Side-chain swaps in a minibinder for a bacterial HEPN domain-containing protein

Target: MGKVVEIKEMSELPAEELKSILRQGSILRLPYLEGRLLQARELVKRFEEKYKTTLDNLKSQGLPEDVGYEMHEDFIEWEYWDDVLRETEKAVRAIKALLEKVEGTVGIH

Starting binder: MEAKEIMQAYTARNGFAEYGIKRILEESGLSKEKQEFYRLIGVIIAGYFFFKVVEEAVKEGLSLEELEKNLEEVANQFLEAFKKFLEKQ

Folding the sequences together gives this model.
Amino acid sequence: MGKVVEIKEMSELPAEELKSILRQGSILRLPYLEGRLLQARELVKRFEEKYKTTLDNLKSQGLPEDVGYEMHEDFIEWEYWDDVLRETEKAVRAIKALLEKVEGTVGIH
Amino acid sequence: MEAKEIMQAYTARNGFAEYGIKRILEESGLSKEKQEFYRLIGVIIAGYFFFKVVEEAVKEGLSLEELEKNLEEVANQFLEAFKKFLEKQ
Repeated sequence: MGKVVEIKEMSELPAEELKSILRQGSILRLPYLEGRLLQARELVKRFEEKYKTTLDNLKSQGLPEDVGYEMHEDFIEWEYWDDVLRETEKAVRAIKALLEKVEGTVGIH
Repeated sequence: MEAKEIMQAYTARNGFAEYGIKRILEESGLSKEKQEFYRLIGVIIAGYFFFKVVEEAVKEGLSLEELEKNLEEVANQFLEAFKKFLEKQ
């Protein structure tokens, strides 16, 4: 089985090649992150519908003292996906800012 | 190969690399802010190389097994290069 791609040391890449990799990689990563956003939003929405509230609202009012095992487990998963959602939104903003900087440098778009 | 299988392999490898990058950065001694910056850069560059592996695998007519093996090899090469890069920072 042959080698398909080889990675040169990053310190050996010309600056223009590194900029090109960052630009192309940023463009490619946005759809990946947008897919992750859709997944996280769907899972958060499922919990919102199951419990008829939002995570923020539930946290502000406190959990009922007699929550069962299922709701306890759901709350952990709900917080996880809410964190994924927030972190992914942050990452999307950061990549768009980086892409604008790289595109401004090469004068395209 | 089917597009769904390709996307699953690509996505899994991106997740693997992101975890590896995070672990390398946690051992680096860099500030949290620098860790976030280099994590952003690292995942962007890794994703670029994984996409290039996918492009070449489709062009060459590789099987899914061959694609997954090449993605793993490139991911390991990337993580080693990333670690060496950070040692120079």

All structures and effects described here are computed predictions, not measurements.

1. Q: Say whether swapping the binder's I to M at position 41 and I to Q at position 44 raises predicted binding. A: It doesn't; it lowers it sharply. In the starting design, these helix 2 residues both touch target L22, and I44 also meets G25 and I95. The mutant cannot be placed reliably. A polar amide probably suits this nonpolar patch poorly, though M41 may contribute.

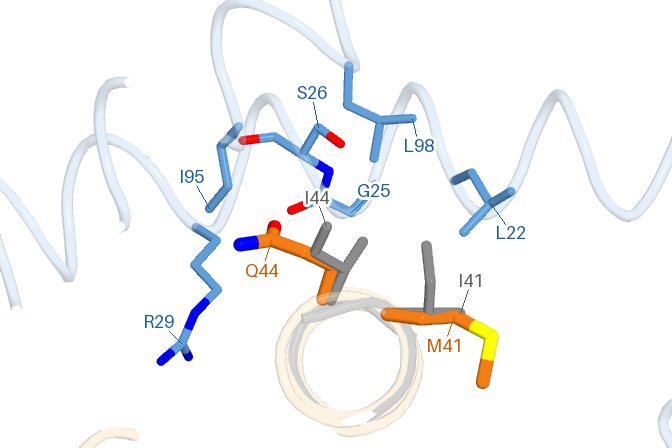
I to Q at 44 and I to M at 41, overlaid on the earlier pose near target L22, G25 and I95, with old side chains gray, new ones orange and target residues blue. Each close-up shows one of several predicted models, with close polar atoms joined by dashes; only those that persist from model to model count as bonds in the text.

2. Q: Do L to I at position 40 and V to W at position 43 favour predicted binding or disfavour it? A: They disfavour it. Binder position 40 trades target I95 for A91, keeping A94. W43 keeps valine's contact with target R29, adds a backbone hydrogen bond to it, and reaches Y32 and L33. Despite further gains elsewhere, binder E18 loses its salt bridge to R29 and T11 leaves target Y32, so the bulky ring may displace useful contacts.

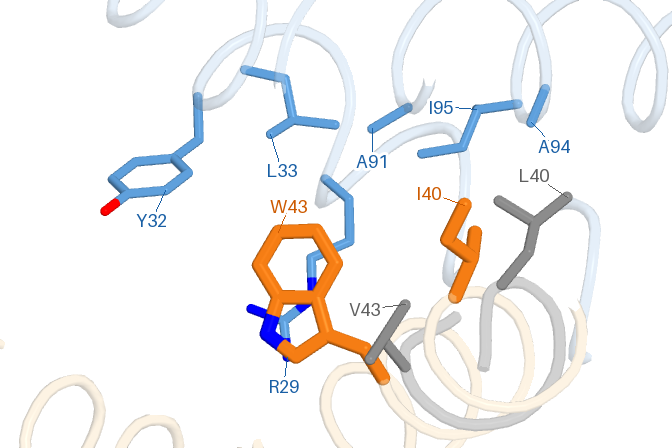
V to W at 43 and L to I at 40, with target R29, Y32, A91 and A94.

3. Q: Classify the mutant with E to F at position 18 and F to M at position 82 by its predicted effect on affinity. A: Affinity-reducing, with no dependable pose. Phenylalanine cannot replace the salt bridges from E18, on binder helix 1, to target R29 and R36. Methionine removes the helix 3 ring resting on target M10. Either loss could matter.

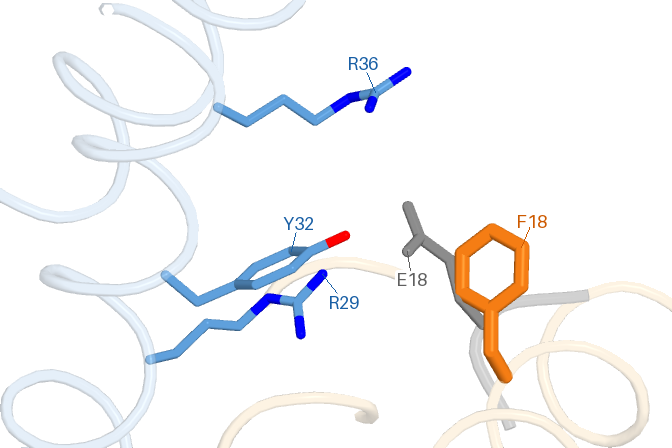
E to F at 18, with target R29, Y32 and R36.

4. Q: Could you tell me whether I to T at position 44 and E to D at position 56 improve predicted affinity? A: No, it drops steeply, and the pose is uncertain. Binder E56 has no lasting target contact, so suspicion falls on T44, which is branched like isoleucine but offers target L22 and I95 less hydrocarbon and a hydroxyl.

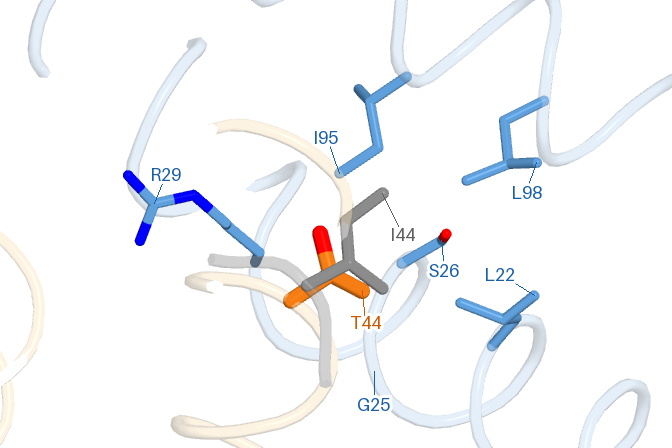
I to T at 44, with target L22, G25 and I95.

5. Q: Is the mutant with I to N at position 44 and A to Y at position 57 predicted to bind worse than the current lead? A: Yes, far worse, and no convincing complex forms. Binder A57 makes no regular target contact. The likelier cause is N44, whose amide would shed water with few partners to gain around target L22 and I95.

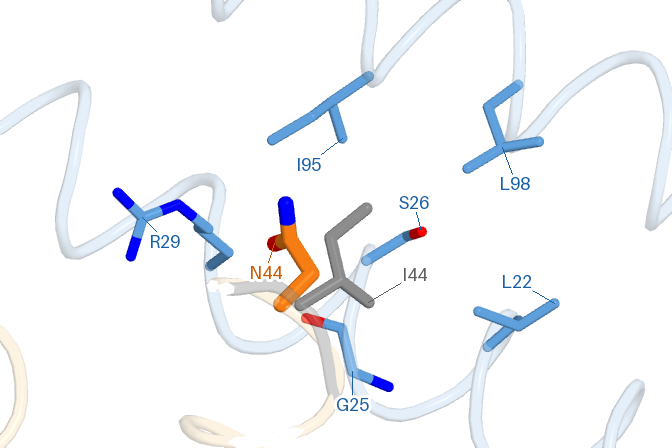
I to N at 44, overlaid on the earlier pose near target L22, G25 and I95.

6. Q: Should F to Y at position 49 with V to T at position 74 count as a predicted downgrade? A: No, an upgrade, and this mutant becomes the current lead. Binder Y49 keeps phenylalanine's contacts with target loop residues V5 and I7. Where V74 lay against V5, T74 only grazes V4, V5 and I7. Elsewhere, binder E36 gains a salt bridge to target K90 and I41 reaches L98, while T11 leaves Y32. The two new hydroxyls may suit a partly exposed loop, but neither swap is isolated.

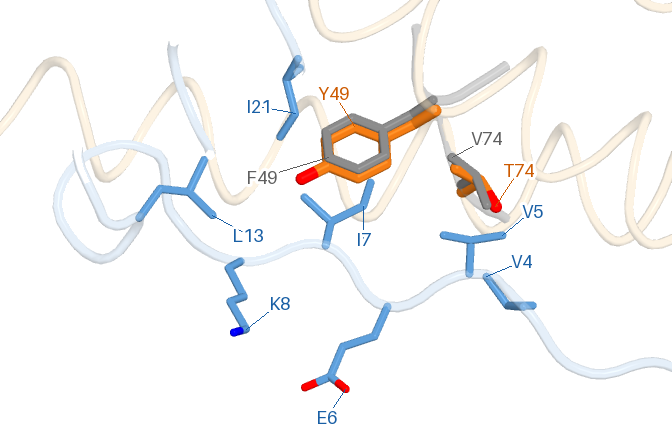
F to Y at 49 and V to T at 74, with target V4, V5 and I7.

7. Q: Say whether Y to D at position 49 and Q to L at position 77 raise predicted binding. A: They don't; it falls greatly, leaving no trustworthy pose. Binder Y49 covers target V5 and I7 in the current lead, and Q77 also touches I7. A short, charged aspartate probably cannot replace that ring, though L77 may share the blame.

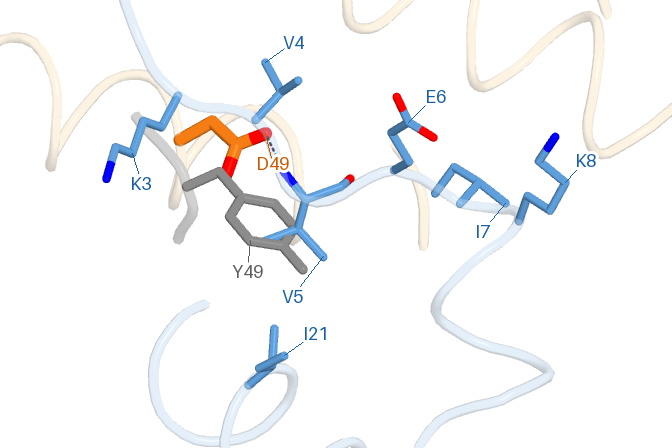
Y to D at 49, with target V5 and I7.

8. Q: Do I to W at position 45 and K to Q at position 52 favour or disfavour predicted binding? A: They strongly disfavour it, and the pose is unresolved. Binder I45 nestles among target M10, I21 and L22, whereas K52 only brushes V5 and Q24. Tryptophan may be too large for that hydrophobic site.

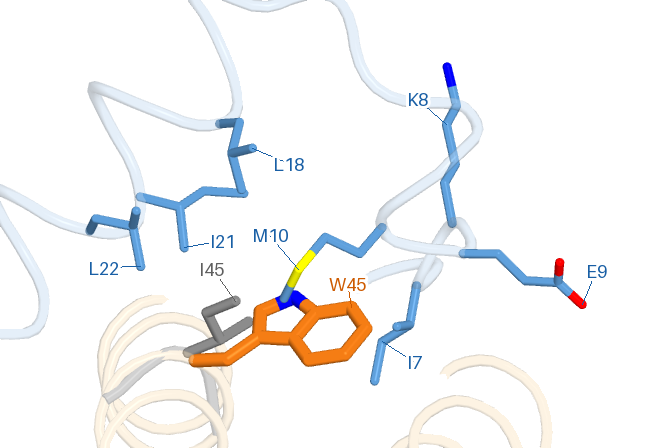
I to W at 45, with target M10, I21 and L22.

9. Q: Classify the mutant with E to N at position 18 and F to E at position 82 by predicted affinity. A: Strongly affinity-reducing, without a reliable pose. Neutral N18 cannot form a salt bridge with target R29, and E82 brings a charge where a ring met target M10. These positions again change together, so their effects cannot be separated.

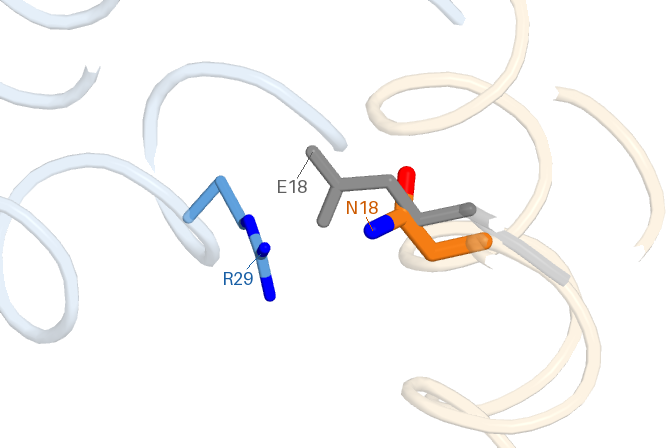
E to N at 18, with target R29.

10. Q: Could you tell me whether Y to E at position 48 and F to I at position 51 improve predicted affinity? A: No, it falls a long way, and placement is doubtful. On binder helix 2, Y48 lies against target I21 and Q24, and F51 against L28. Removing both rings probably leaves this target helix poorly covered.

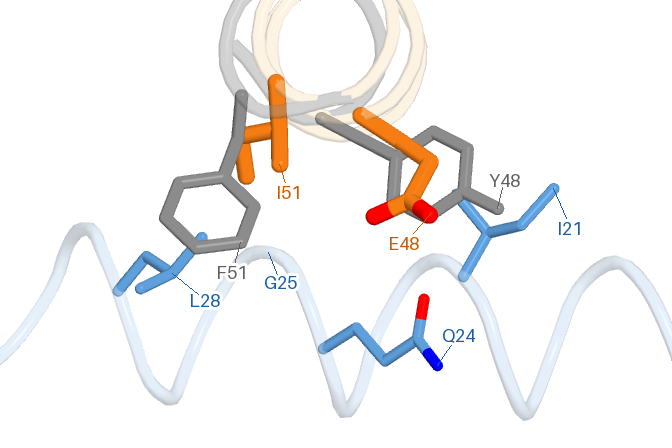
Y to E at 48 and F to I at 51, with target I21, Q24 and L28.

11. Q: Is the mutant with I to F at position 45 and K to H at position 52 predicted to bind worse than the current lead? A: No, it is about equivalent, and the lead stays. Binder F45 retains target M10, I21 and L22 and adds L13 and L18, while H52 skims only V5. The site seems to accept a ring smaller than tryptophan's, but wider contact brings no clear gain.

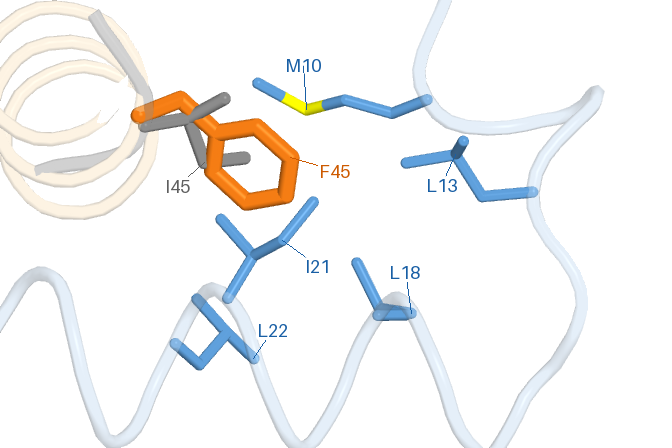
I to F at 45, with target M10, L13, L18, I21 and L22.

12. Q: Should E to I at position 73 with K to N at position 88 count as a predicted downgrade? A: No, essentially a lateral move, which is not kept. Binder I73 touches target V4 as glutamate did, while N88 gives up lysine's packing and salt bridge with target E9. That bridge appears dispensable, unless I73 compensates.

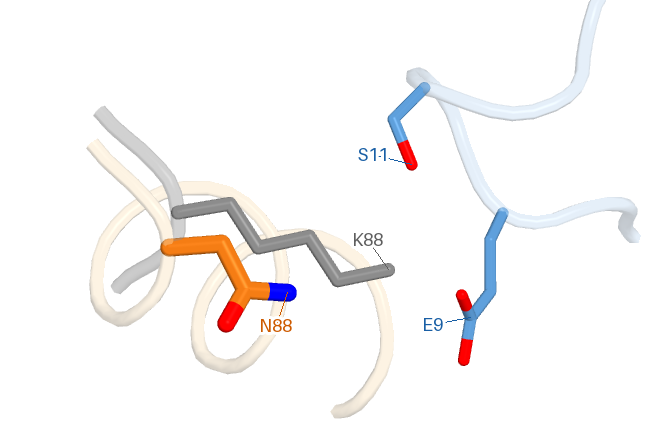
K to N at 88, with target E9 and S11.

13. Q: Say whether Y to F at position 49 and F to W at position 85 raise predicted binding. A: They don't; they lower it. Binder F49 still meets target V5 and I7. W85 keeps target M10 and adds S11, but loses the backbone hydrogen bond to E9, while binder K88 gains a hydrogen bond to S11. The lost bond or the missing tyrosine hydroxyl could be responsible.

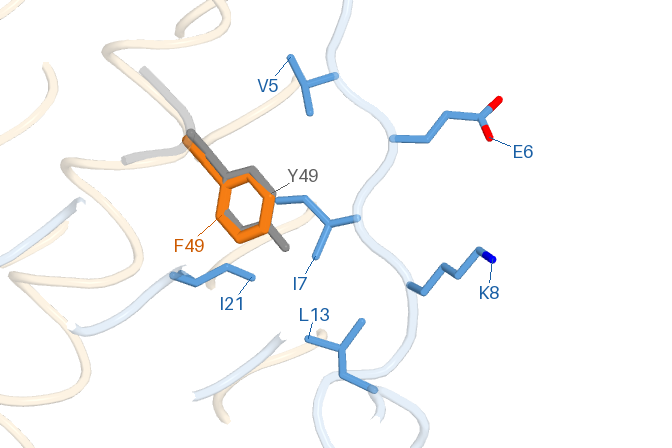
Y to F at 49, with target V5 and I7.

14. Q: Do N to V at position 14 and E to Q at position 56 favour or disfavour predicted binding? A: They favour it, and this mutant takes the lead. Binder position 14 still only grazes target R29, and position 56 still has no stable contact, so neither explains the gain directly. Elsewhere, binder F85 settles against target E9, and K88 forms a salt bridge with target E12.

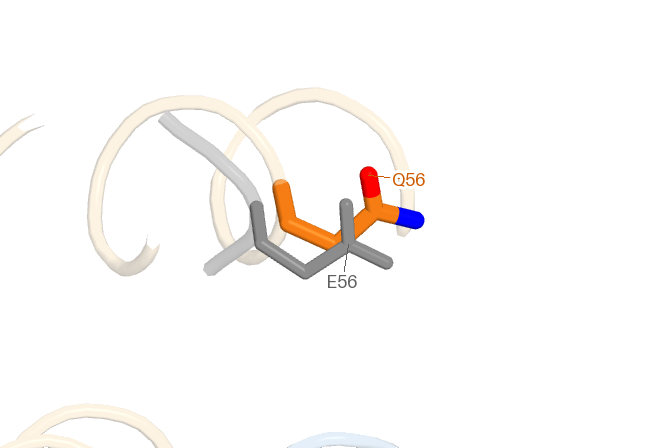
E to Q at 56, with no target residue close enough to be drawn.

15. Q: Classify the mutant with I to D at position 44 and A to E at position 81 by predicted affinity. A: Strongly affinity-reducing, with no credible pose. Binder D44 would bury a charge against target L22 and I95, matching the other polar swaps here. E81 may also be repelled by target E9, which A81 touches.

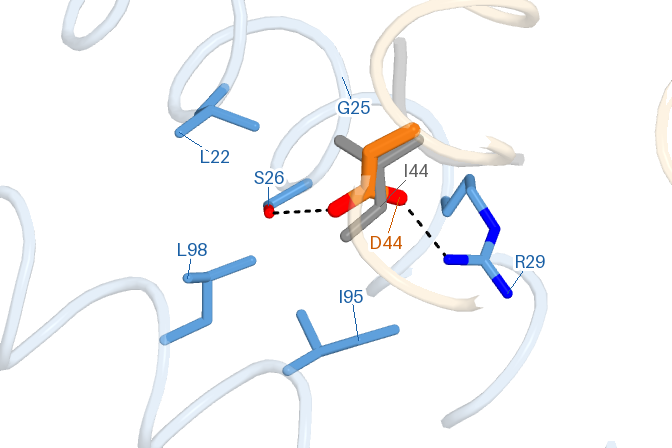
I to D at 44, with target L22, G25 and I95.

16. Q: Could you tell me whether Y to K at position 48 and L to F at position 62 improve predicted affinity? A: No, it drops heavily, and the pose is uncertain. Binder loop residue L62 has no consistent target contact. Lysine at 48, like glutamate before it, probably cannot replace the ring's broad face against target I21 and Q24.

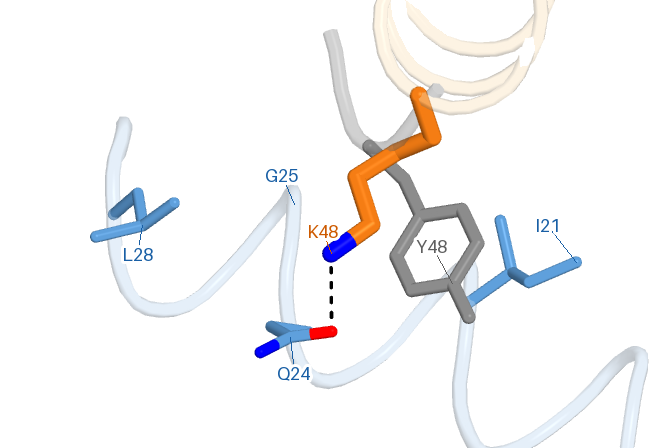
Y to K at 48, with target I21 and Q24.

17. Q: Is the mutant with Q to R at position 77 and A to L at position 81 predicted to bind worse than the current lead? A: No, it is better, and becomes the lead. Binder R77 keeps the contact with target I7, while L81 extends alanine's reach from target E9 to I7 and K8. Binder K52 now rests on target V5 as Y49 leaves it, F85 makes a backbone hydrogen bond to E9, and K88 loses its E12 bridge. Fuller coverage of the target loop plausibly helps, though neither swap is tested alone.

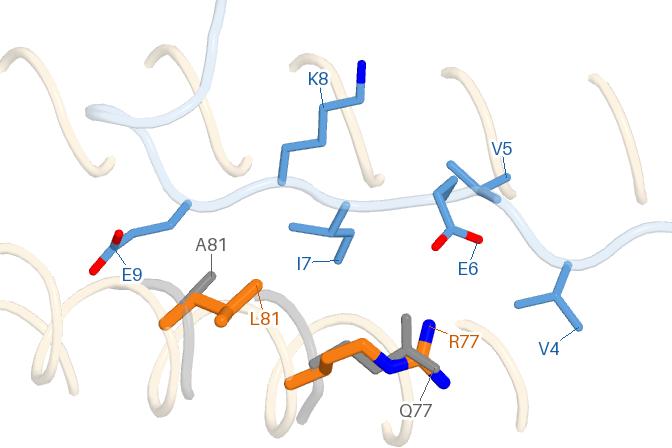
A to L at 81 and Q to R at 77, with target I7, K8 and E9.

The best design carries the swaps from mutants 6, 14 and 17. It is predicted to bind far better than the start, with a confidently modelled interface.

Final binder: MEAKEIMQAYTARVGFAEYGIKRILEESGLSKEKQEFYRLIGVIIAGYYFFKVVEQAVKEGLSLEELEKNLEETANRFLELFKKFLEKQ

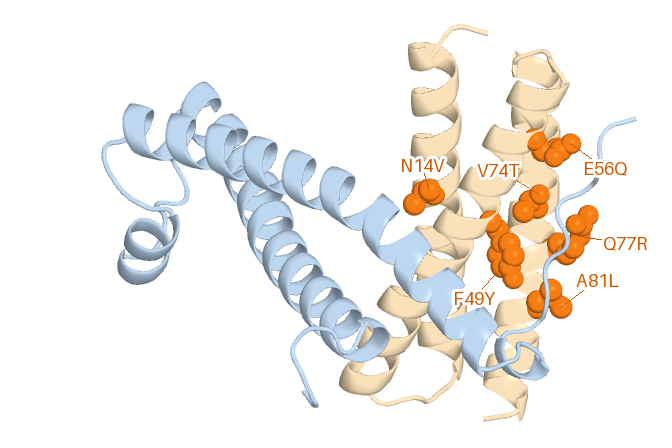
The final complex, with the target pale blue, the binder pale orange and side chains that differ from the start as orange spheres.

For this target, the predictions favour a hydrophobic face on binder helix 2: isoleucine at 44 against target L22, G25 and I95, isoleucine or phenylalanine at 45, and aromatic rings at 48, 49 and 51. On helix 3, they favour T74, R77 and L81 along the target loop around I7, and phenylalanines at 82 and 85 against target M10. Binder E18 and E36 supply acidic partners for target R29 and K90. Since all swaps come in pairs, single-position advice is inferred, but the predictions argue against polar residues at 44, charges at 48, 49 or 82, losing the acid at 18, and tryptophan at 43, 45 or 85.